Client: The target is a bacterial nucleotidyl transferase of the AbiEii/AbiGii toxin family: MATAFDRLADLLRALNEESVCYILFGGQAVNLHGIPRFTDDIDLFVEPTDENVERLRHALRRLWNDPAIEEIQAVDLRGDYAVIRYGTPDGFPIDLAARIGDAFRFEDVQSETLMVGTVPARVATARMLYRMKRDTMRPIDHADAADLKAKFAINDD

The starting nanobody, numbered sequentially, is: QVQLQESGGGLVQPGGSLRLSCIASGRTSSIYMMGWFRQVPGKERTFVSGIEWGTGETYYVNSVKGRFTISRDRAKNTVYLQMNSLKPEDTAVYYCAAAVNKFAVRYWGQGTQVTVSS

Predicted starting complex, target first:
């Protein structure tokens, strides 16, 4: 049975091999910054071009033979608050976003390379994760924001 | 486009109660969660309480648990915050907020002042 770590590494490897423009964020990114928490969701910020989303579909086809992959389209990521939830055949969701309102477009998200086992990943910085989480309505996001701020000595804007 | 209108703020003595209301109007079908933030002048606004629109699941910051109760009336597109056992540190402008997904509050109200003082 694949672990959550193994599933993340397999996805990131596929994304890298297909040259997908993505940034990992959310709870998995918090884990990679050294703040442990359980999460099954994988949250990806992606560049919302037809070319990049085609590469994303190719990456997902390396992992699953699932016709629902074809429903993932760039046009559905271009809304200011659009999120596509892809429920993988392995029973965990991948949430895809390209923009969070006026605050964050794909090009605005600060990222760095962190390792998931042997797989390099583009991951939102601790400061960027703090900014993304402090104004949500979910308690886990606020807990993450507080932990990130303390660990990385993040100052408020 | 969604408009949020708060009401129910005011001046109250310590230990008193207030009930805030927030009515959502416009294209409300996109609402994922509604809730409340508060802001003291010179400080960042902070989360107070929220409710998932579909499930009714509720969330509270620790400092208000047991004193504040959030509820919703889906037929009226209204969220309520019952604030009991109010303390001077609850003094703030309270903003209604609506999130359209797990990542983002999209809509903010104008705010309603709550003042708790002797």
């Amino acid at each position: 049975m694949a672990t959550a770590f193994d599933r993340l590494a397999d996805l990131l490897r596929a994304l890298n091999e297909e040259s997908v423009c993505y940034i990992l964020f959310g709870g998995q990114a918090v884990n990679l910054h050294g703040i442990p928490r359980f999460t099954d969701d994988i949250d990806l910020f992606v560049e919302p071009t037809d070319e990049n989303v085609e590469r994303l579909r190719h990456a997902l086809r390396r992992l699953w033979n699932d016709p629902a992959i074809e429903e993932i389209q760039a046009v559905d990521l271009r809304g200011d608050y659009a999120v596509i939830r892809y429920g993988t055949p392995d029973g965990f969701p991948i949430d895809l976003a390209a923009r969070i309102g006026d605050a964050f477009r794909f090009e605005d998200v600060q990222s760095e390379t962190l390792m998931v086992g042997t797989v390099p990943a583009r991951v939102a910085t601790a400061r960027m994760l703090y900014r993304m989480k402090r104004d949500t309505m979910r308690p886990i996001d606020h807990a993450d924001a507080a932990d990130l701020k303390a660990k990385f000595a993040i100052n408020d804007d | 486009q969604v408009q949020l209108q708060e009401s129910g703020g005011g001046l109250v003595q310590p230990g008193g109660s207030l009930r805030l209301s927030c009515i959502a109007s416009g294209r409300t079908s996109s609402i994922y969660m509604m809730g409340w933030f508060r802001q003291v002048p010179g400080k960042e606004r902070t989360f107070v309480s929220g409710i998932e629109w579909g499930t009714g699941e509720t969330y509270y910051v620790n400092s208000v648990k047991g004193r504040f109760t959030i509820s919703r009336d889906r037929a009226k597109n209204t969220v309520y915050l019952q604030m009991n056992s109010l303390k001077p540190e609850d003094t703030a402008v309270y903003y209604c907020a609506a999130a359209v997904n797990k990542f983002a509050v999209r809509y903010w109200g104008q705010g309603t002042q709550v003042t708790v003082s002797s």

Consultant: All structures and binding changes here are computed, and none is confirmed by measurement.

Client: What do Y59H and V100F do? The binder's Tyr59, in CDR2, touches target Pro139, and its Val100, in CDR3, touches target Tyr81.

Consultant: The modelled interaction gets weaker, so the starting design remains the parent. His59 still meets Pro139, but Phe100 finds no lasting partner, and binder Asn101 loses target Val83. The larger side chain may displace the loop.

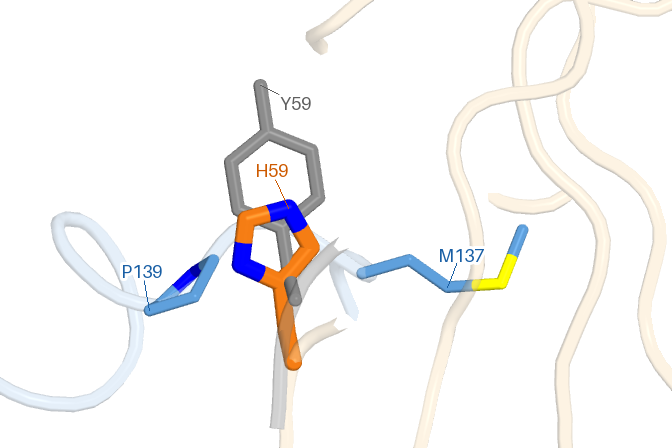
Y59H beside target Met137 and Pro139, with the old side chain gray, the new one orange and target residues blue. These views use one predicted model apiece and draw its polar contacts as dashes; the text counts only contacts that most of the models share.

Client: And K102R with F103E, in CDR3? Lys102 forms salt bridges with target Asp41, Asp43 and Asp95, while Phe103 lies against target Phe25, Asp43, Val83, Asp95 and Ile100.

Consultant: This mutant is predicted to bind much more weakly and is dropped. It has no reliable pose. Glutamate probably suits a greasy pocket edged with acids poorly, though the arginine may contribute too.

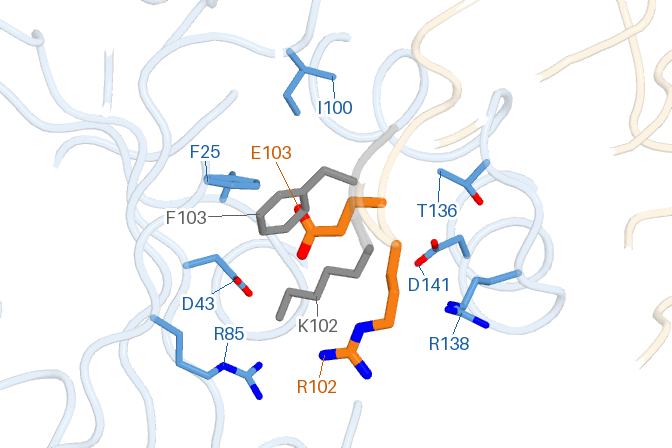
K102R and F103E amid target Phe25, Asp43, Arg85 and Ile100.

Client: Binder Ala104 and Arg106 both touch target Tyr81. What about A104L with R106Q?

Consultant: Predicted binding is weaker, and the parent stays. The placement is uncertain, so crowding by leucine is only a guess.

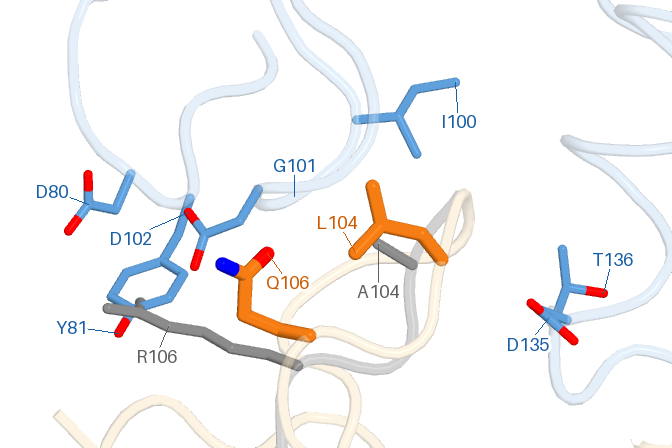
A104L and R106Q near target Tyr81, Ile100 and Asp135.

Client: Suppose those same Tyr81 neighbours become A104S and R106A?

Consultant: The modelled interaction hardly changes, and neither is kept. Ser104 grazes target Ile100, Asp135 and Thr136, while Ala106 touches Tyr81 and hydrogen-bonds to it through its own backbone. Binder Tyr or Phe contacts elsewhere change little, apart from Phe103 leaving target Asp95. The long arginine seems dispensable.

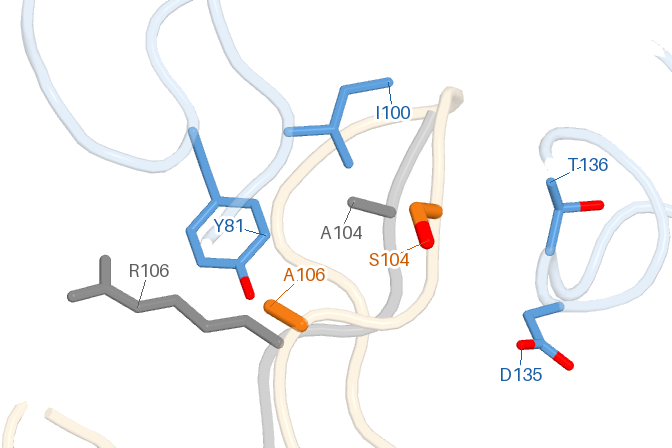
A104S and R106A with target Tyr81, Ile100, Asp135 and Thr136.

Client: What if A104S comes with F103S, replacing the ring that sits against target Phe25, Val83 and Ile100?

Consultant: The mutant is predicted to bind far more weakly, lacks a dependable pose and is discarded. Since Ser104 is tolerated alongside Ala106, the likely cause is the pocket left empty by the ring.

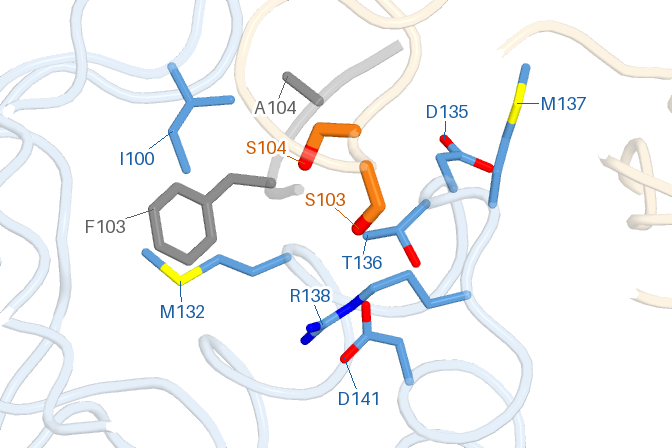
F103S and A104S, laid onto the parent's pose, near target Ile100, Asp135 and Met137.

Client: How about Y59H, at the contact with target Pro139, together with F103Y in that pocket?

Consultant: The modelled interaction gets stronger, and this becomes the parent. His59 keeps Pro139. Tyr103 retains target Phe25, Val83 and Ile100, leaves Asp95 and hydrogen-bonds to Asp43. A ring with a hydroxyl plausibly serves both the pocket's greasy wall and its acidic edge, although neither mutation is tested alone.

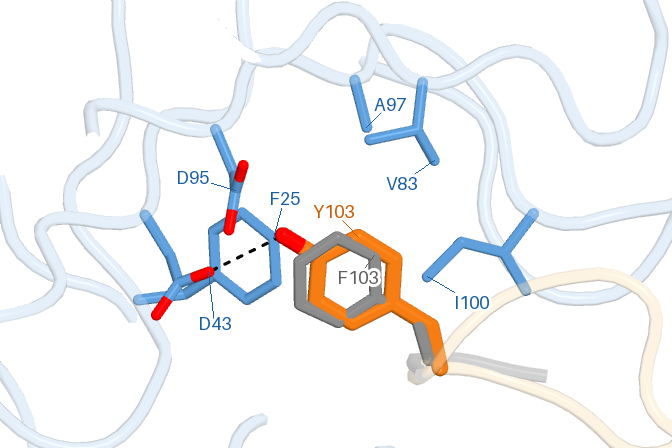
F103Y among target Phe25, Asp43, Val83 and Ile100.

Client: Gly35, in CDR1, just brushes target Met137, and Arg106 touches target Tyr81. What follows from G35Y and R106M?

Consultant: Predicted binding falls sharply, so both are dropped. No trustworthy pose emerges. Tyrosine may not fit where glycine had no side chain, but methionine's share is unknown.

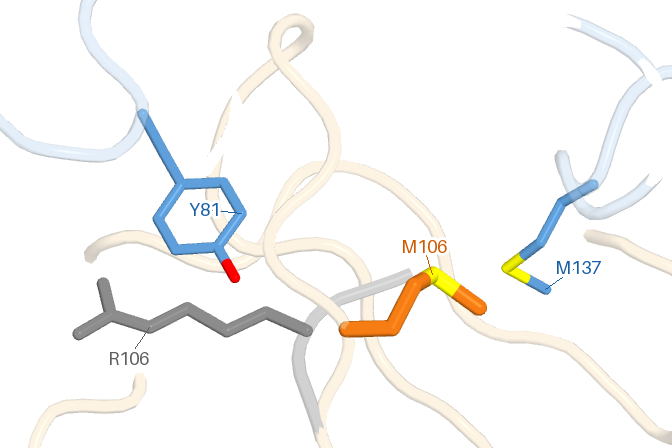
R106M, laid onto the parent's pose, with target Tyr81 and Met137.

Client: And A99P with V105A? Both original CDR3 residues rest on target Met137.

Consultant: The modelled interaction gets much weaker, and the parent stands. With the pose unresolved, I can only suggest that proline, which restricts the backbone, distorts the loop.

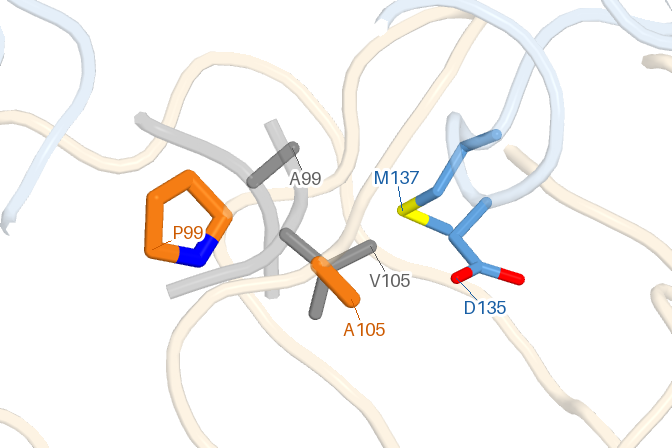
A99P and V105A, laid onto the parent's pose, near target Asp135 and Met137.

Client: What about V100F and R106Y, at two binder positions touching target Tyr81?

Consultant: The mutant is predicted to bind about as tightly as the parent, which stays. Both rings meet Tyr81, and Tyr106 also reaches target Ile100 and hydrogen-bonds to the backbone of Gly101. Binder Tyr107 gains Tyr81 as Ala104 loses it. The added contacts bring no clear benefit.

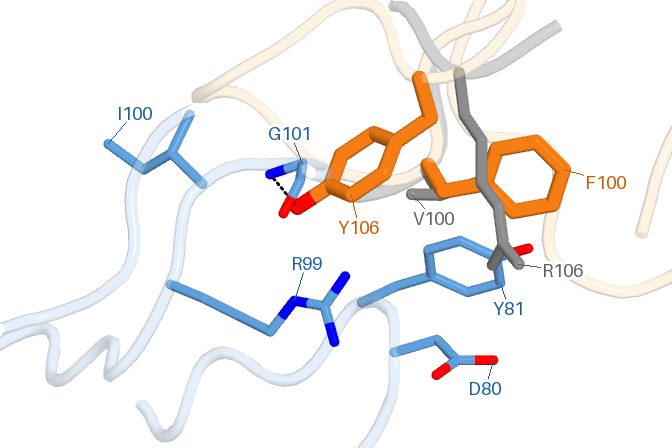
V100F and R106Y around target Tyr81, Ile100 and Gly101.

Client: In CDR3, Ala98 has no regular partner and Val105 touches target Met137. What do A98R and V105I give?

Consultant: Tighter predicted binding, and both carry forward. Arg98 skims Met137, and Ile105 covers both it and target Thr136, while framework Phe37 loses Met137. Fuller coverage of this patch might help, but the credit cannot be divided.

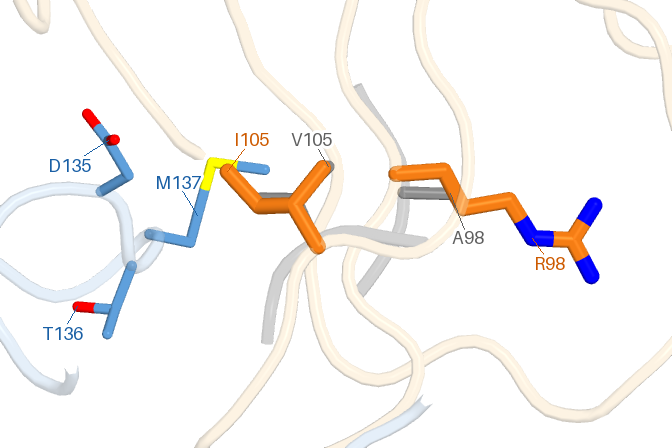
A98R and V105I beside target Asp135, Thr136 and Met137.

Client: Then I105A with R106D? Ile105 lies on target Thr136 and Met137, and Arg106 on target Tyr81.

Consultant: The modelled interaction gets stronger, making this the parent. Ala105 forms a backbone-to-backbone hydrogen bond with target Asp135. Asp106 meets target Gly101, Asp102 and Ala103, hydrogen-bonding to the Asp102 backbone despite their like charges.

CDR1 joins in: Arg27 forms a salt bridge with target Asp80, Ser30 touches that residue, and Tyr32 meets Tyr81. Binder His59, Ala99 and Val100 lose their earlier contacts. The shorter side chains apparently let the nanobody settle differently. Alanine at 105 is evidently workable here, which casts more suspicion on the earlier proline.

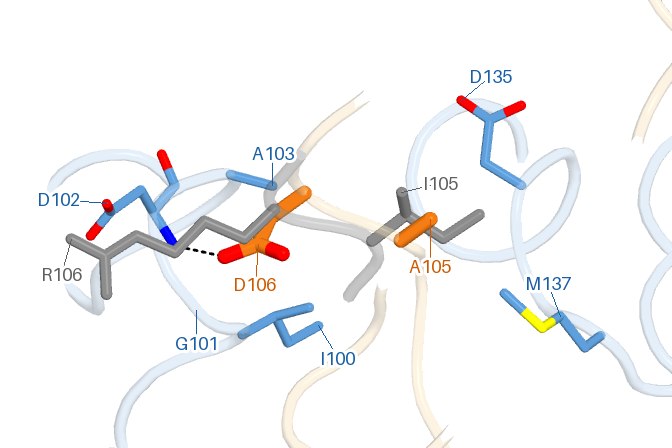
I105A and R106D, with the old binder laid onto the new pose, near target Gly101, Asp102 and Asp135.

Client: What about T55G and D106Q? Thr55, in CDR2, has no steady partner, while Asp106 holds the target's Gly101 to Ala103 loop.

Consultant: This mutant is predicted to bind much more weakly and is set aside. Gly55 makes no lasting contact either. Gln106 moves to target Tyr81, and binder Ser30 and Tyr32 lose their contacts, suggesting a slide toward the earlier arrangement.

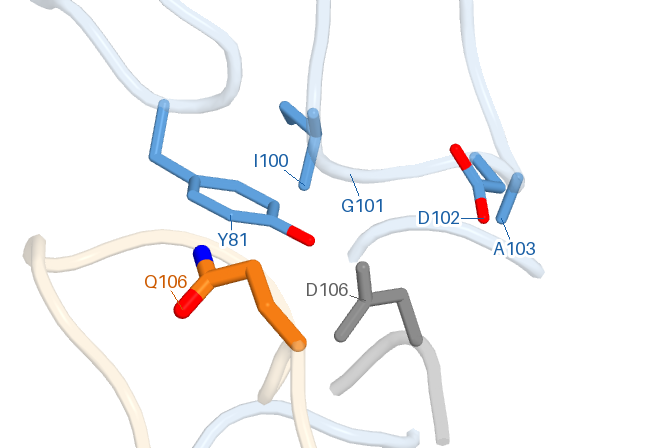
D106Q with target Tyr81, Gly101, Asp102 and Ala103.

Client: And T58Q with V100F? Thr58, in CDR2, has no regular target contact, and Val100 now touches target Asp80.

Consultant: Predicted binding is far weaker, so the parent holds. Gln58 stays clear of the target. Phe100 spreads over target Asp80, Tyr81, Ala82, Arg99 and Gly101, while binder Asp106 stops resting against Asp102. The contacts do not readily explain so large a loss.

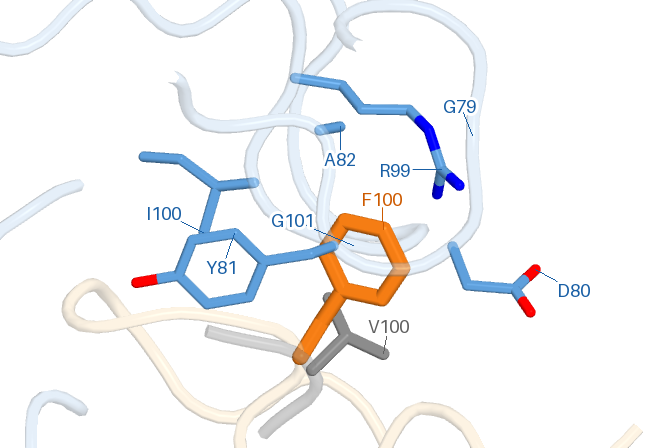
V100F against target Asp80, Tyr81, Ala82, Arg99 and Gly101.

Client: Suppose T58Q, away from the target, is paired with D106Q, at the contact with the target's Asp102 loop?

Consultant: The modelled interaction again gets much weaker, and neither is adopted. Gln106 turns to target Tyr81, and the CDR1 contacts with Asp80 and Tyr81 disappear, although framework Glu44 gains a salt bridge with target Arg134. Seeing a similar shift with different partner mutations suggests that Asp106 supports the parent's arrangement. Gln58 may also cost something.

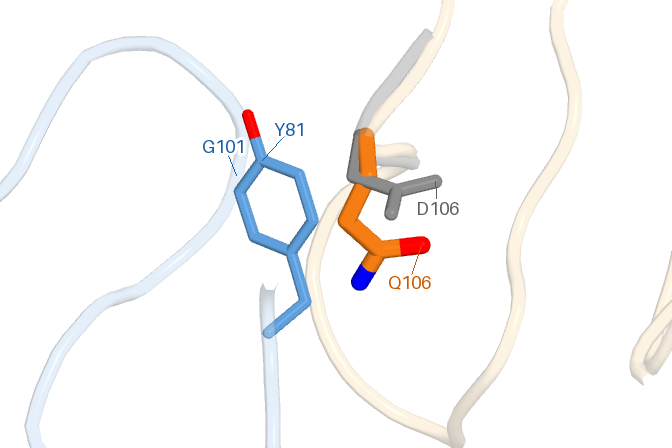
D106Q, with the old binder laid onto the new pose, near target Tyr81 and Gly101.

Client: What of N101V with D106Y? Asn101 hydrogen-bonds to the backbones of target Tyr81 and Arg99, and Asp106 to that of target Asp102.

Consultant: It is predicted to bind far more weakly and is rejected. No pose is convincing. Valine's side chain cannot hydrogen-bond and tyrosine is much larger than aspartate, so both anchors may be lost.

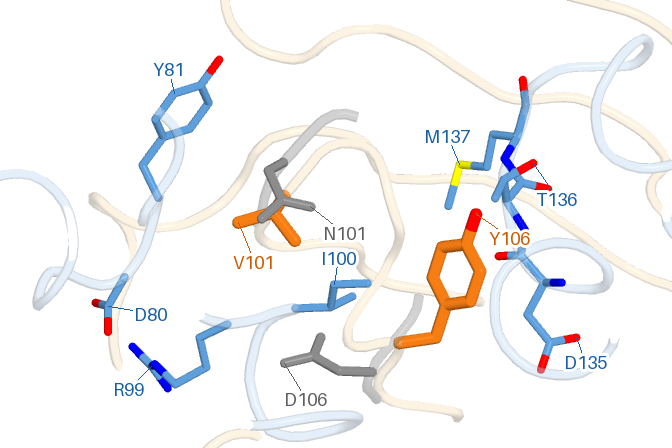
N101V and D106Y, laid onto the parent's pose, near target Asp80, Tyr81 and Arg99.

Client: Which design is best overall?

Consultant: The current parent, carrying Y59H, A98R, F103Y, V105A and R106D. It is predicted to bind much more tightly than the start, with a confidently modelled interface: QVQLQESGGGLVQPGGSLRLSCIASGRTSSIYMMGWFRQVPGKERTFVSGIEWGTGETHYVNSVKGRFTISRDRAKNTVYLQMNSLKPEDTAVYYCARAVNKYAADYWGQGTQVTVSS

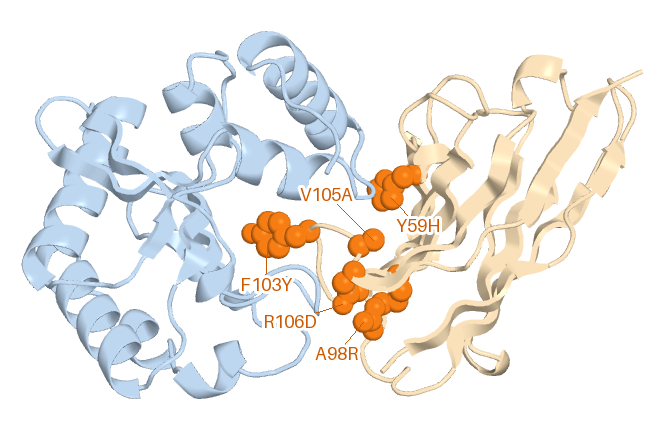
The final complex, with the target pale blue, the binder pale orange and side chains differing from the start as orange spheres.

Client: So what does this target want from a binder?

Consultant: The predictions favor an aromatic ring at binder position 103 against target Phe25, Val83 and Ile100, with tyrosine also bonding to Asp43. Beside it, the best design keeps Lys102 paired with target Asp95 and Asn101 bonded to the target's backbone. It combines a small residue at 105, against the backbone of target Asp135, with aspartate at 106 on the Asp102 loop.

Around that core, CDR1 engages target Asp80 and Tyr81, while the hydrophobic binder residues Met33, Phe37 and Phe47 cover target Met137.

The predictions disfavor serine or glutamate at 103 and glutamine at 106. They also caution against proline at 99, valine at 101 and bulk at 35, 100 or 104, though all of this evidence comes from paired mutations.